Tuning a nanobody against a Cytophagales ATPase

A helical leucine stood out at this site, offering the nanobody both a greasy side chain and a backbone available for hydrogen bonding. It belonged to an ATPase from Cytophagales, and the sequence used may be just one domain. All structures and outcomes here were computed, so they are plausible predictions that have not been checked by experiment.

Target: MENTYPTIVAAVTGIISKNKGVKRSAILVKDNLKELGLDQLDVVDLILAVEKKYHITIPDEVPVETVTDLARFVYTHAAA

Starting nanobody: EVQLVESGGGLVQAGGSLRLSCVASGIIVSEHKMAWYRQPPGNERDWVATIVGDEIVYADSVKGRFTVSRDNAKNTLYLQMNSLEPEDTATYYCWDFFNKIWGQGTLVTVSS

In silico complex, binder last:
Amino acid sequence: MENTYPTIVAAVTGIISKNKGVKRSAILVKDNLKELGLDQLDVVDLILAVEKKYHITIPDEVPVETVTDLARFVYTHAAA
Amino acid sequence: EVQLVESGGGLVQAGGSLRLSCVASGIIVSEHKMAWYRQPPGNERDWVATIVGDEIVYADSVKGRFTVSRDNAKNTLYLQMNSLEPEDTATYYCWDFFNKIWGQGTLVTVSS
Repeated sequence: MENTYPTIVAAVTGIISKNKGVKRSAILVKDNLKELGLDQLDVVDLILAVEKKYHITIPDEVPVETVTDLARFVYTHAAA
Repeated sequence: EVQLVESGGGLVQAGGSLRLSCVASGIIVSEHKMAWYRQPPGNERDWVATIVGDEIVYADSVKGRFTVSRDNAKNTLYLQMNSLEPEDTATYYCWDFFNKIWGQGTLVTVSS
């Protein structure tokens, strides 16, 4: 599978769903990480998992508030 | 420049059907996470449905009545609305999550 935007969204959604028990449908709808029940540690763990999966570094100044924002960063910076 | 243009709205009697279109330029619809939202008169925008890749999710209030589809050749997102009710009256918008861009909206009025 190539790293298209939908595949990255699916991967991030899957990490959240597996690790936090949130339904995929809820993640696709709400998108906001705090509204999905992720605390600061959960967000850090999510970012680290994504960094490891895609071999990127997400700088601290990058606002990661939503699944969409995280997936967008990955899409524009991973494996060009 | 990215643009989304909704169309297909109009006046319809309860129980009727309409198909809305969202024609996109500057993006490839099949490669983005897209959604339909609606804003009833005097109210906030409500989520209707989301499509990303092959996954489609609907709000409970429209599940079974509304269907989202794409025509990749026309770079167009569709919302087929069946069994319309007066509470479905709203301005309908398509949304591109990637670029955070709204269309201008198309008004649907459902009379009882």

Numbering is sequential along each chain, with no antibody scheme. That leucine was target Leu28. Binder Lys33 in CDR1 lay against it, hydrogen-bonded to its backbone and formed a salt bridge with target Asp31. CDR2 covered target Pro6, Val9, Arg24, Ser25 and Leu28, framework Trp47 met target Val29, and CDR3 reached target Tyr5, Asp69, Arg72 and Tyr75. Each mutant was built on and compared with the best design so far, called the reference.

1. Val52 to Leu and Gly53 to Leu, both in CDR2, were predicted to boost binding. Leu52 kept valine's contacts with target Pro6 and Val9 and added Ala10 and Leu28. Where glycine had only grazed target Pro6, Leu53 rested on Pro6 and Thr7, and binder Phe97 also gained contact with target Asp31. Burying more nonpolar surface probably helped, though neither substitution was tested alone. This became the reference.

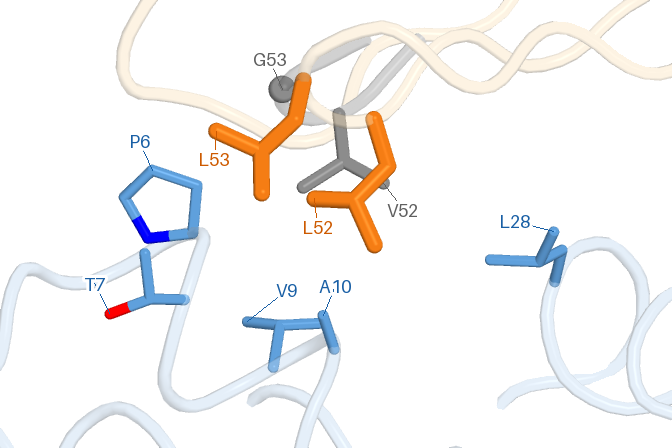
Val52 to Leu and Gly53 to Leu, with old side chains gray, new ones orange, and target Pro6, Thr7, Val9, Ala10 and Leu28 blue. Here and below, any dashes link polar atoms that lie close in one sampled model; only those that persist from model to model count as bonds in the text.

2. Leu52 to Phe, Leu53 to Phe and Phe98 to Ile made binding far less likely, by the model. No reliable complex emerged. The rings may have crowded the patch around target Pro6, or isoleucine may have fitted poorly where Phe98 of CDR3 had met target Tyr5 and Arg72.

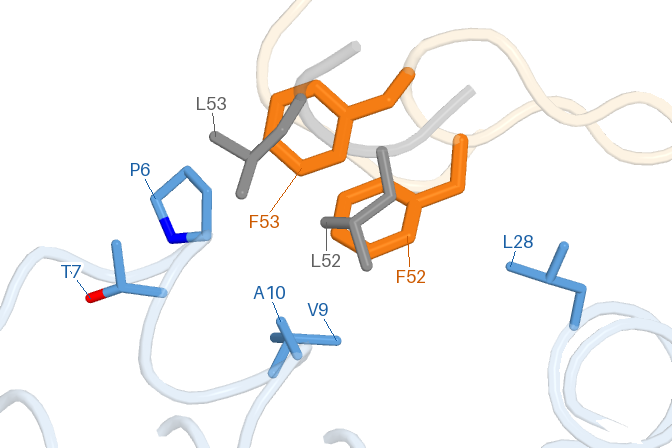
Leu52 to Phe and Leu53 to Phe beside target Pro6, Val9 and Leu28.

3. Ser30 to Val, Val57 to Leu and Phe97 to Lys, one in each CDR, sharply diminished predicted binding. The nanobody could not be placed with confidence. Val57 had leaned on target Leu28, and Phe97 on target Asp31 and Thr68. Lysine might in principle pair with that aspartate, but losing the ring may have cost more.

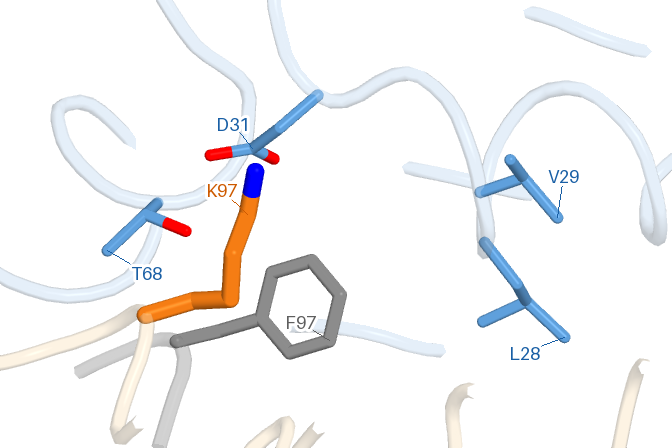
Phe97 to Lys near target Asp31 and Thr68.

4. With Glu31 to Met and Leu52 to Asp, the model found binding much less likely and gave no settled arrangement. Binder Glu31 had been peripheral, so suspicion fell on Asp52, whose charge would be costly to bury against target Pro6, Val9, Ala10 and Leu28.

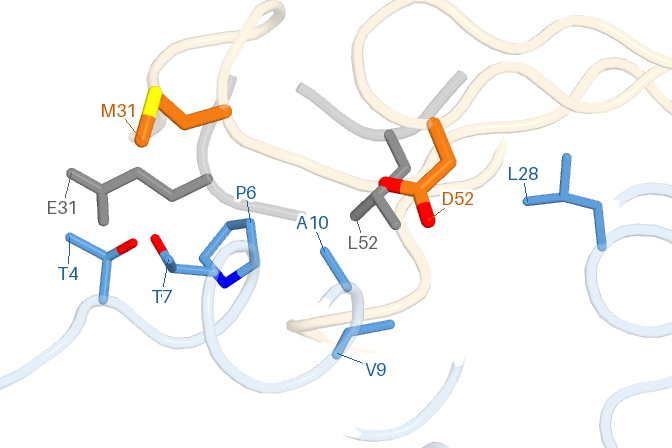
Leu52 to Asp and Glu31 to Met with target Pro6, Val9, Ala10 and Leu28.

5. Glu31 to Asp left predicted binding essentially unchanged. Either acid at this CDR1 position only brushed target Tyr5 and Pro6, so shortening it apparently disturbed little. The reference kept glutamate.

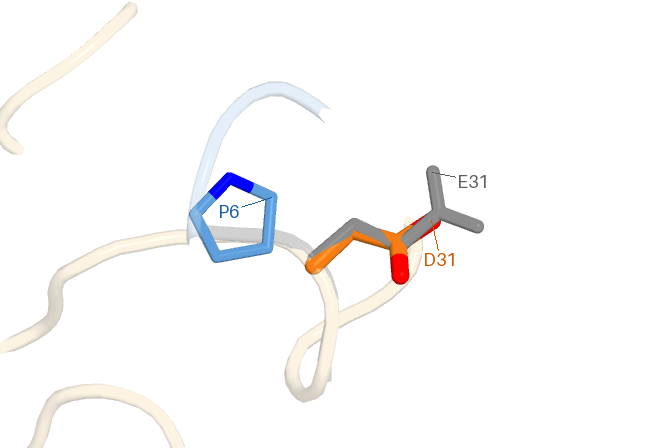
Binder Glu31 to Asp near target Pro6.

6. Leu52 to Phe, Leu53 to Ile and Lys100 to Pro were predicted to diminish binding greatly. There was no dependable structure to inspect. The CDR2 substitutions reshaped side chains that had fitted around target Pro6, while proline removed the charge paired with target Asp69 and may have strained CDR3.

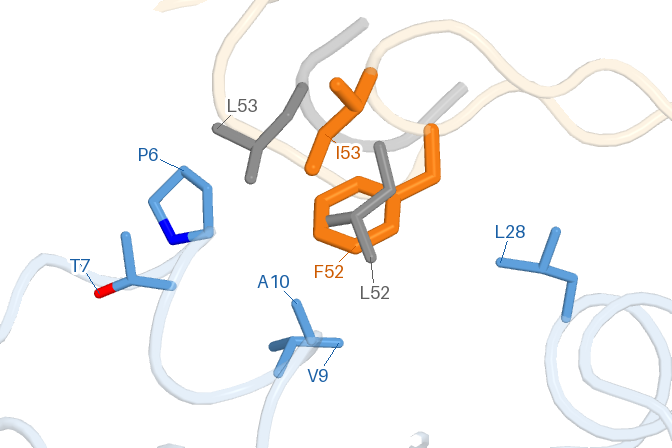
Leu52 to Phe and Leu53 to Ile beside target Pro6, Thr7 and Leu28.

7. Phe97 to Ile alone left the nanobody far less likely to bind, by the model. Its placement became uncertain. The flat ring had lain against target Asp31 and Thr68, and a shorter, branched side chain presumably could not cover that surface. Hydrophobicity alone seemed insufficient here.

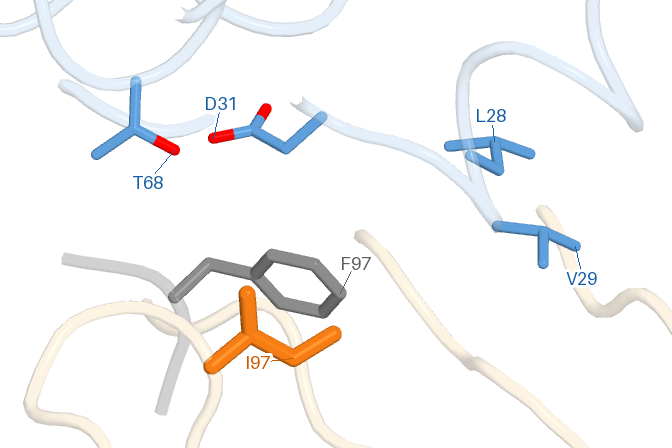
Phe97 to Ile with target Leu28, Val29, Asp31 and Thr68.

8. Leu52 to Ala, Glu55 to Val and Asn99 to Lys caused a steep fall in predicted binding, with no convincing complex. Alanine lacked leucine's reach across the target's nonpolar patch, and valine could not replace the salt bridge from Glu55 to target Arg24. Lys99 may also have been repelled by target Arg72.

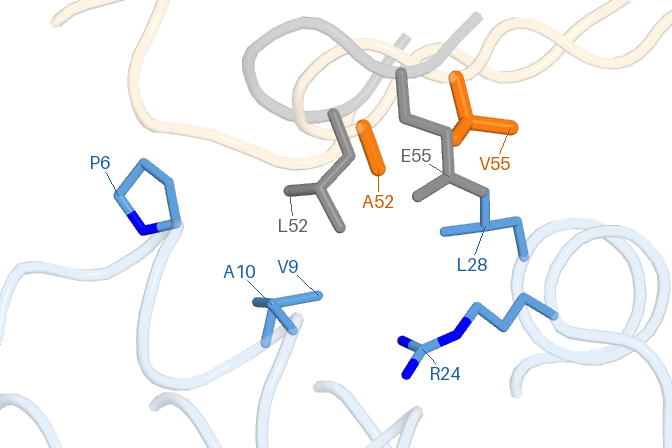
Leu52 to Ala and Glu55 to Val near target Val9, Arg24 and Leu28.

9. Phe98 to Leu made binding more likely, by the model. Like phenylalanine, leucine sat against target Tyr5 and Arg72, with a backbone hydrogen bond to Arg72. Binder Phe97 lost contact with target Thr68, and binder Lys100 lost its salt bridge to target Asp69. The contacts did not explain the gain, but suggested that neither the ring at 98 nor that bridge was essential. Leu98 was carried forward.

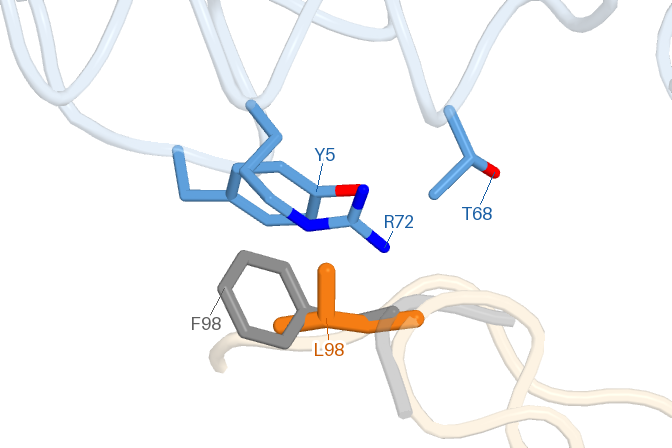
Phe98 to Leu beside target Tyr5, Thr68 and Arg72.

10. Leu52 to Ser and Leu53 to Gln strongly diminished modelled binding. No trustworthy binding mode remained. Both substitutions put polar groups where the leucines had covered the target helix around Pro6, a surface that probably offered little compensation for stripping away their water.

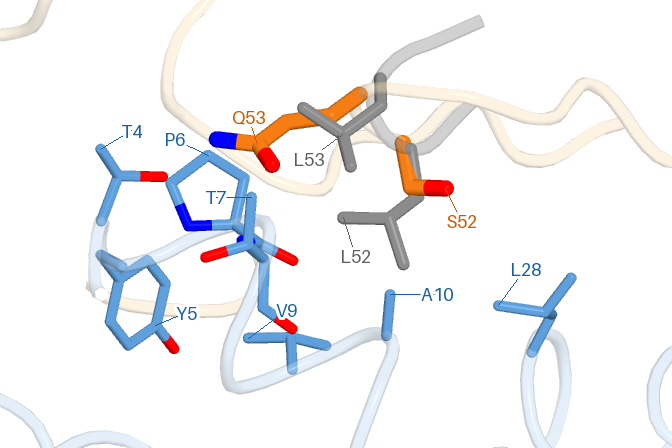
Leu52 to Ser and Leu53 to Gln, overlaid on the reference pose, with target Pro6, Thr7, Val9 and Leu28.

11. Ser30 to Arg was predicted to diminish binding. Both residues merely skimmed target Pro6. Binder Leu98 picked up target Thr68 and binder Lys100 regained its bridge to target Asp69, so the contacts gave no clear reason for the decline. Serine stayed.

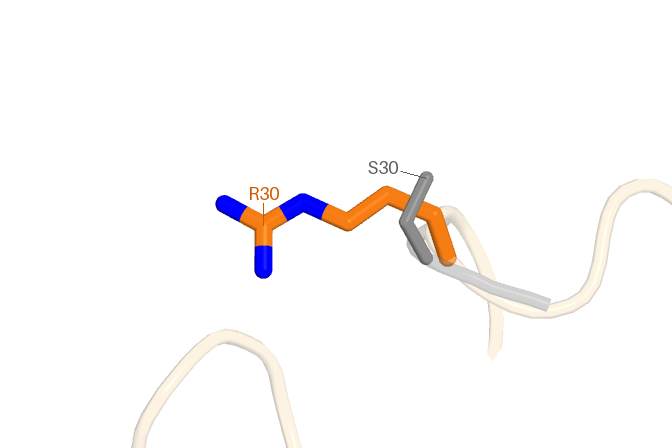
Ser30 to Arg, with no target residue near enough to draw.

12. Lys33 to Arg with Phe97 to Tyr was about as likely to bind as the reference, by the model. Arg33 kept the bonds to target Asp31 and the Leu28 backbone and reached Val9 and Thr68, but gave up Leu28 packing and a bond to the Ile27 backbone. Tyr97 added a hydrogen bond to the target Val29 backbone, while binder Thr50 and Val57 lost their hold on Leu28. Gains and losses may have cancelled, and this mutant was set aside.

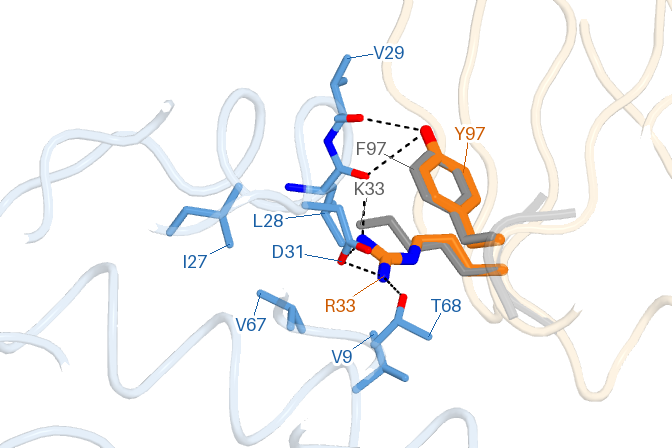
Lys33 to Arg and Phe97 to Tyr among target Val9, Leu28, Val29, Asp31 and Thr68.

13. After Leu52 to Val and Phe97 to Met, predicted binding dropped heavily and the complex was poorly defined. Valine had been workable in the starting design, though with less reach, so removing the ring beside target Asp31 may have mattered more.

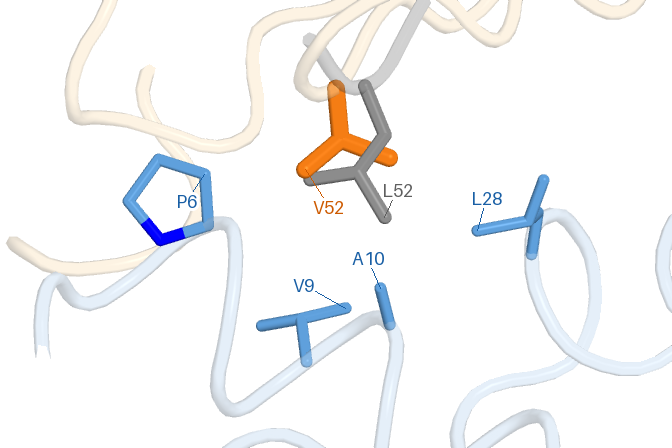
Leu52 to Val with target Pro6, Val9, Ala10 and Leu28.

14. His32 to Gln, Met34 to Ile and Phe97 to Tyr boosted predicted binding. Tyr97 stayed against target Asp31 and hydrogen-bonded to the backbone of target Leu28 and Val29. In CDR1, Gln32 came just within reach of target Tyr5, and position 34 still made no lasting contact. Binder Thr50 let go of target Leu28, and binder Lys33 lost its bond to target Ile27. The new hydroxyl was a plausible contributor, but tyrosine had brought no net gain alongside Arg33, so its neighbours probably mattered. All three substitutions entered the reference.

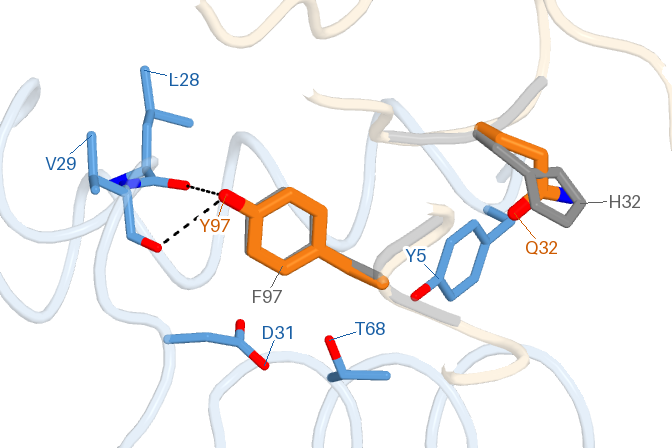
Phe97 to Tyr and His32 to Gln with target Tyr5, Leu28, Val29 and Asp31.

15. Ser30 to Glu, Leu53 to Phe and Leu98 to Ala made the nanobody much less likely to bind, by the model. Ala98 lost the packing against target Tyr5 and Arg72, along with the backbone hydrogen bond. Phe53 traded target Thr7 for Tyr5, binder Leu52 slipped off target Pro6 and Ala10, and Glu30 found no steady partner. Both CDR2 and CDR3 appeared to loosen.

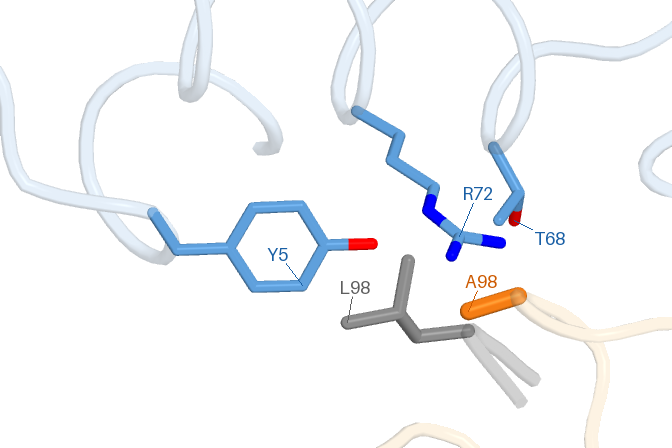
Leu98 to Ala near target Tyr5, Thr68 and Arg72.

16. Lys33 to Asn, Tyr97 to Phe and Leu98 to Tyr brought a large predicted loss of binding. Short, neutral Asn33 made neither the salt bridge to target Asp31 nor the bond to the Leu28 backbone, and Phe97 lacked tyrosine's hydrogen bonds. Binder Leu52 and Glu55 also came off target Leu28. Tyr98 preserved leucine's contacts, which pointed toward the other substitutions without proving them responsible.

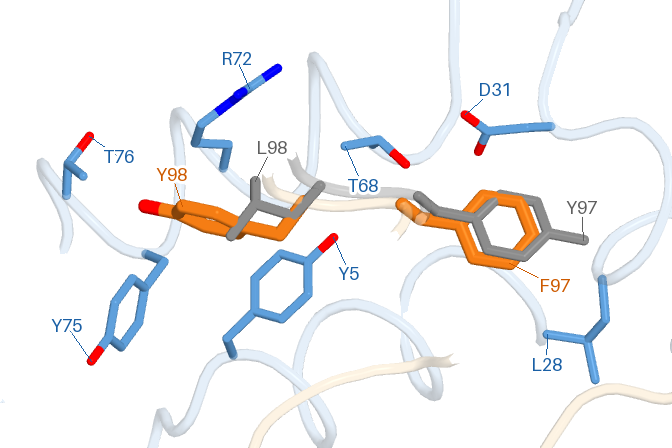
Leu98 to Tyr and Tyr97 to Phe with target Tyr5, Leu28, Asp31 and Arg72.

17. Thr50 to Asn, at the start of CDR2, was predicted to diminish binding severely. The model could no longer position the nanobody reliably. Threonine had only lightly touched target Leu28 and Val29, so direct contacts did not account for the effect. It may have supported neighbouring binder side chains.

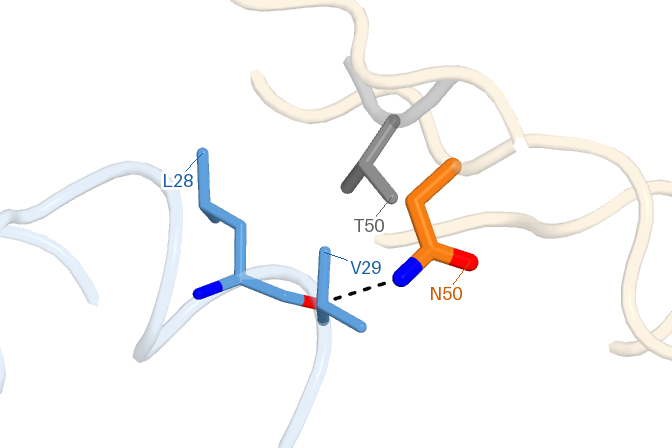
Thr50 to Asn beside target Leu28 and Val29.

The best design was mutant 14, which carried Gln32, Ile34, Leu52, Leu53, Tyr97 and Leu98. By the model, it was far more likely to bind than the starting nanobody, and its interface was predicted with confidence.

Final nanobody: EVQLVESGGGLVQAGGSLRLSCVASGIIVSEQKIAWYRQPPGNERDWVATILLDEIVYADSVKGRFTVSRDNAKNTLYLQMNSLEPEDTATYYCWDYLNKIWGQGTLVTVSS

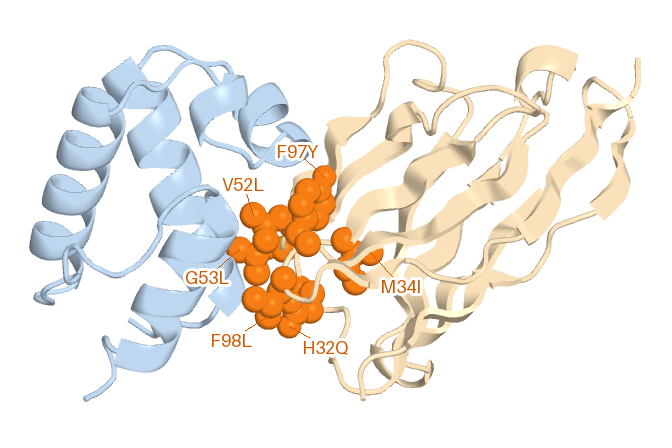
The final complex, with the target pale blue, the binder pale orange and side chains that differ from the start as orange spheres.

For this target, the predictions favored leucines at binder positions 52 and 53, covering the patch from target Pro6 to Leu28, and another at 98 against target Tyr5 and Arg72. Position 97 appeared to need an aromatic ring beside target Asp31, with tyrosine also able to bond to the nearby backbone. The favored interface kept a long, positive side chain at 33 for target Asp31, Glu55 for target Arg24, and Trp47 and Val57 against the helix bearing Leu28. The predictions argued most directly against Ile97, Asn50 and Arg30. On the weaker evidence of combined substitutions, they also discouraged small, polar or aromatic replacements for the CDR2 leucines, alanine at 98, and removing the charge at 33 or 55.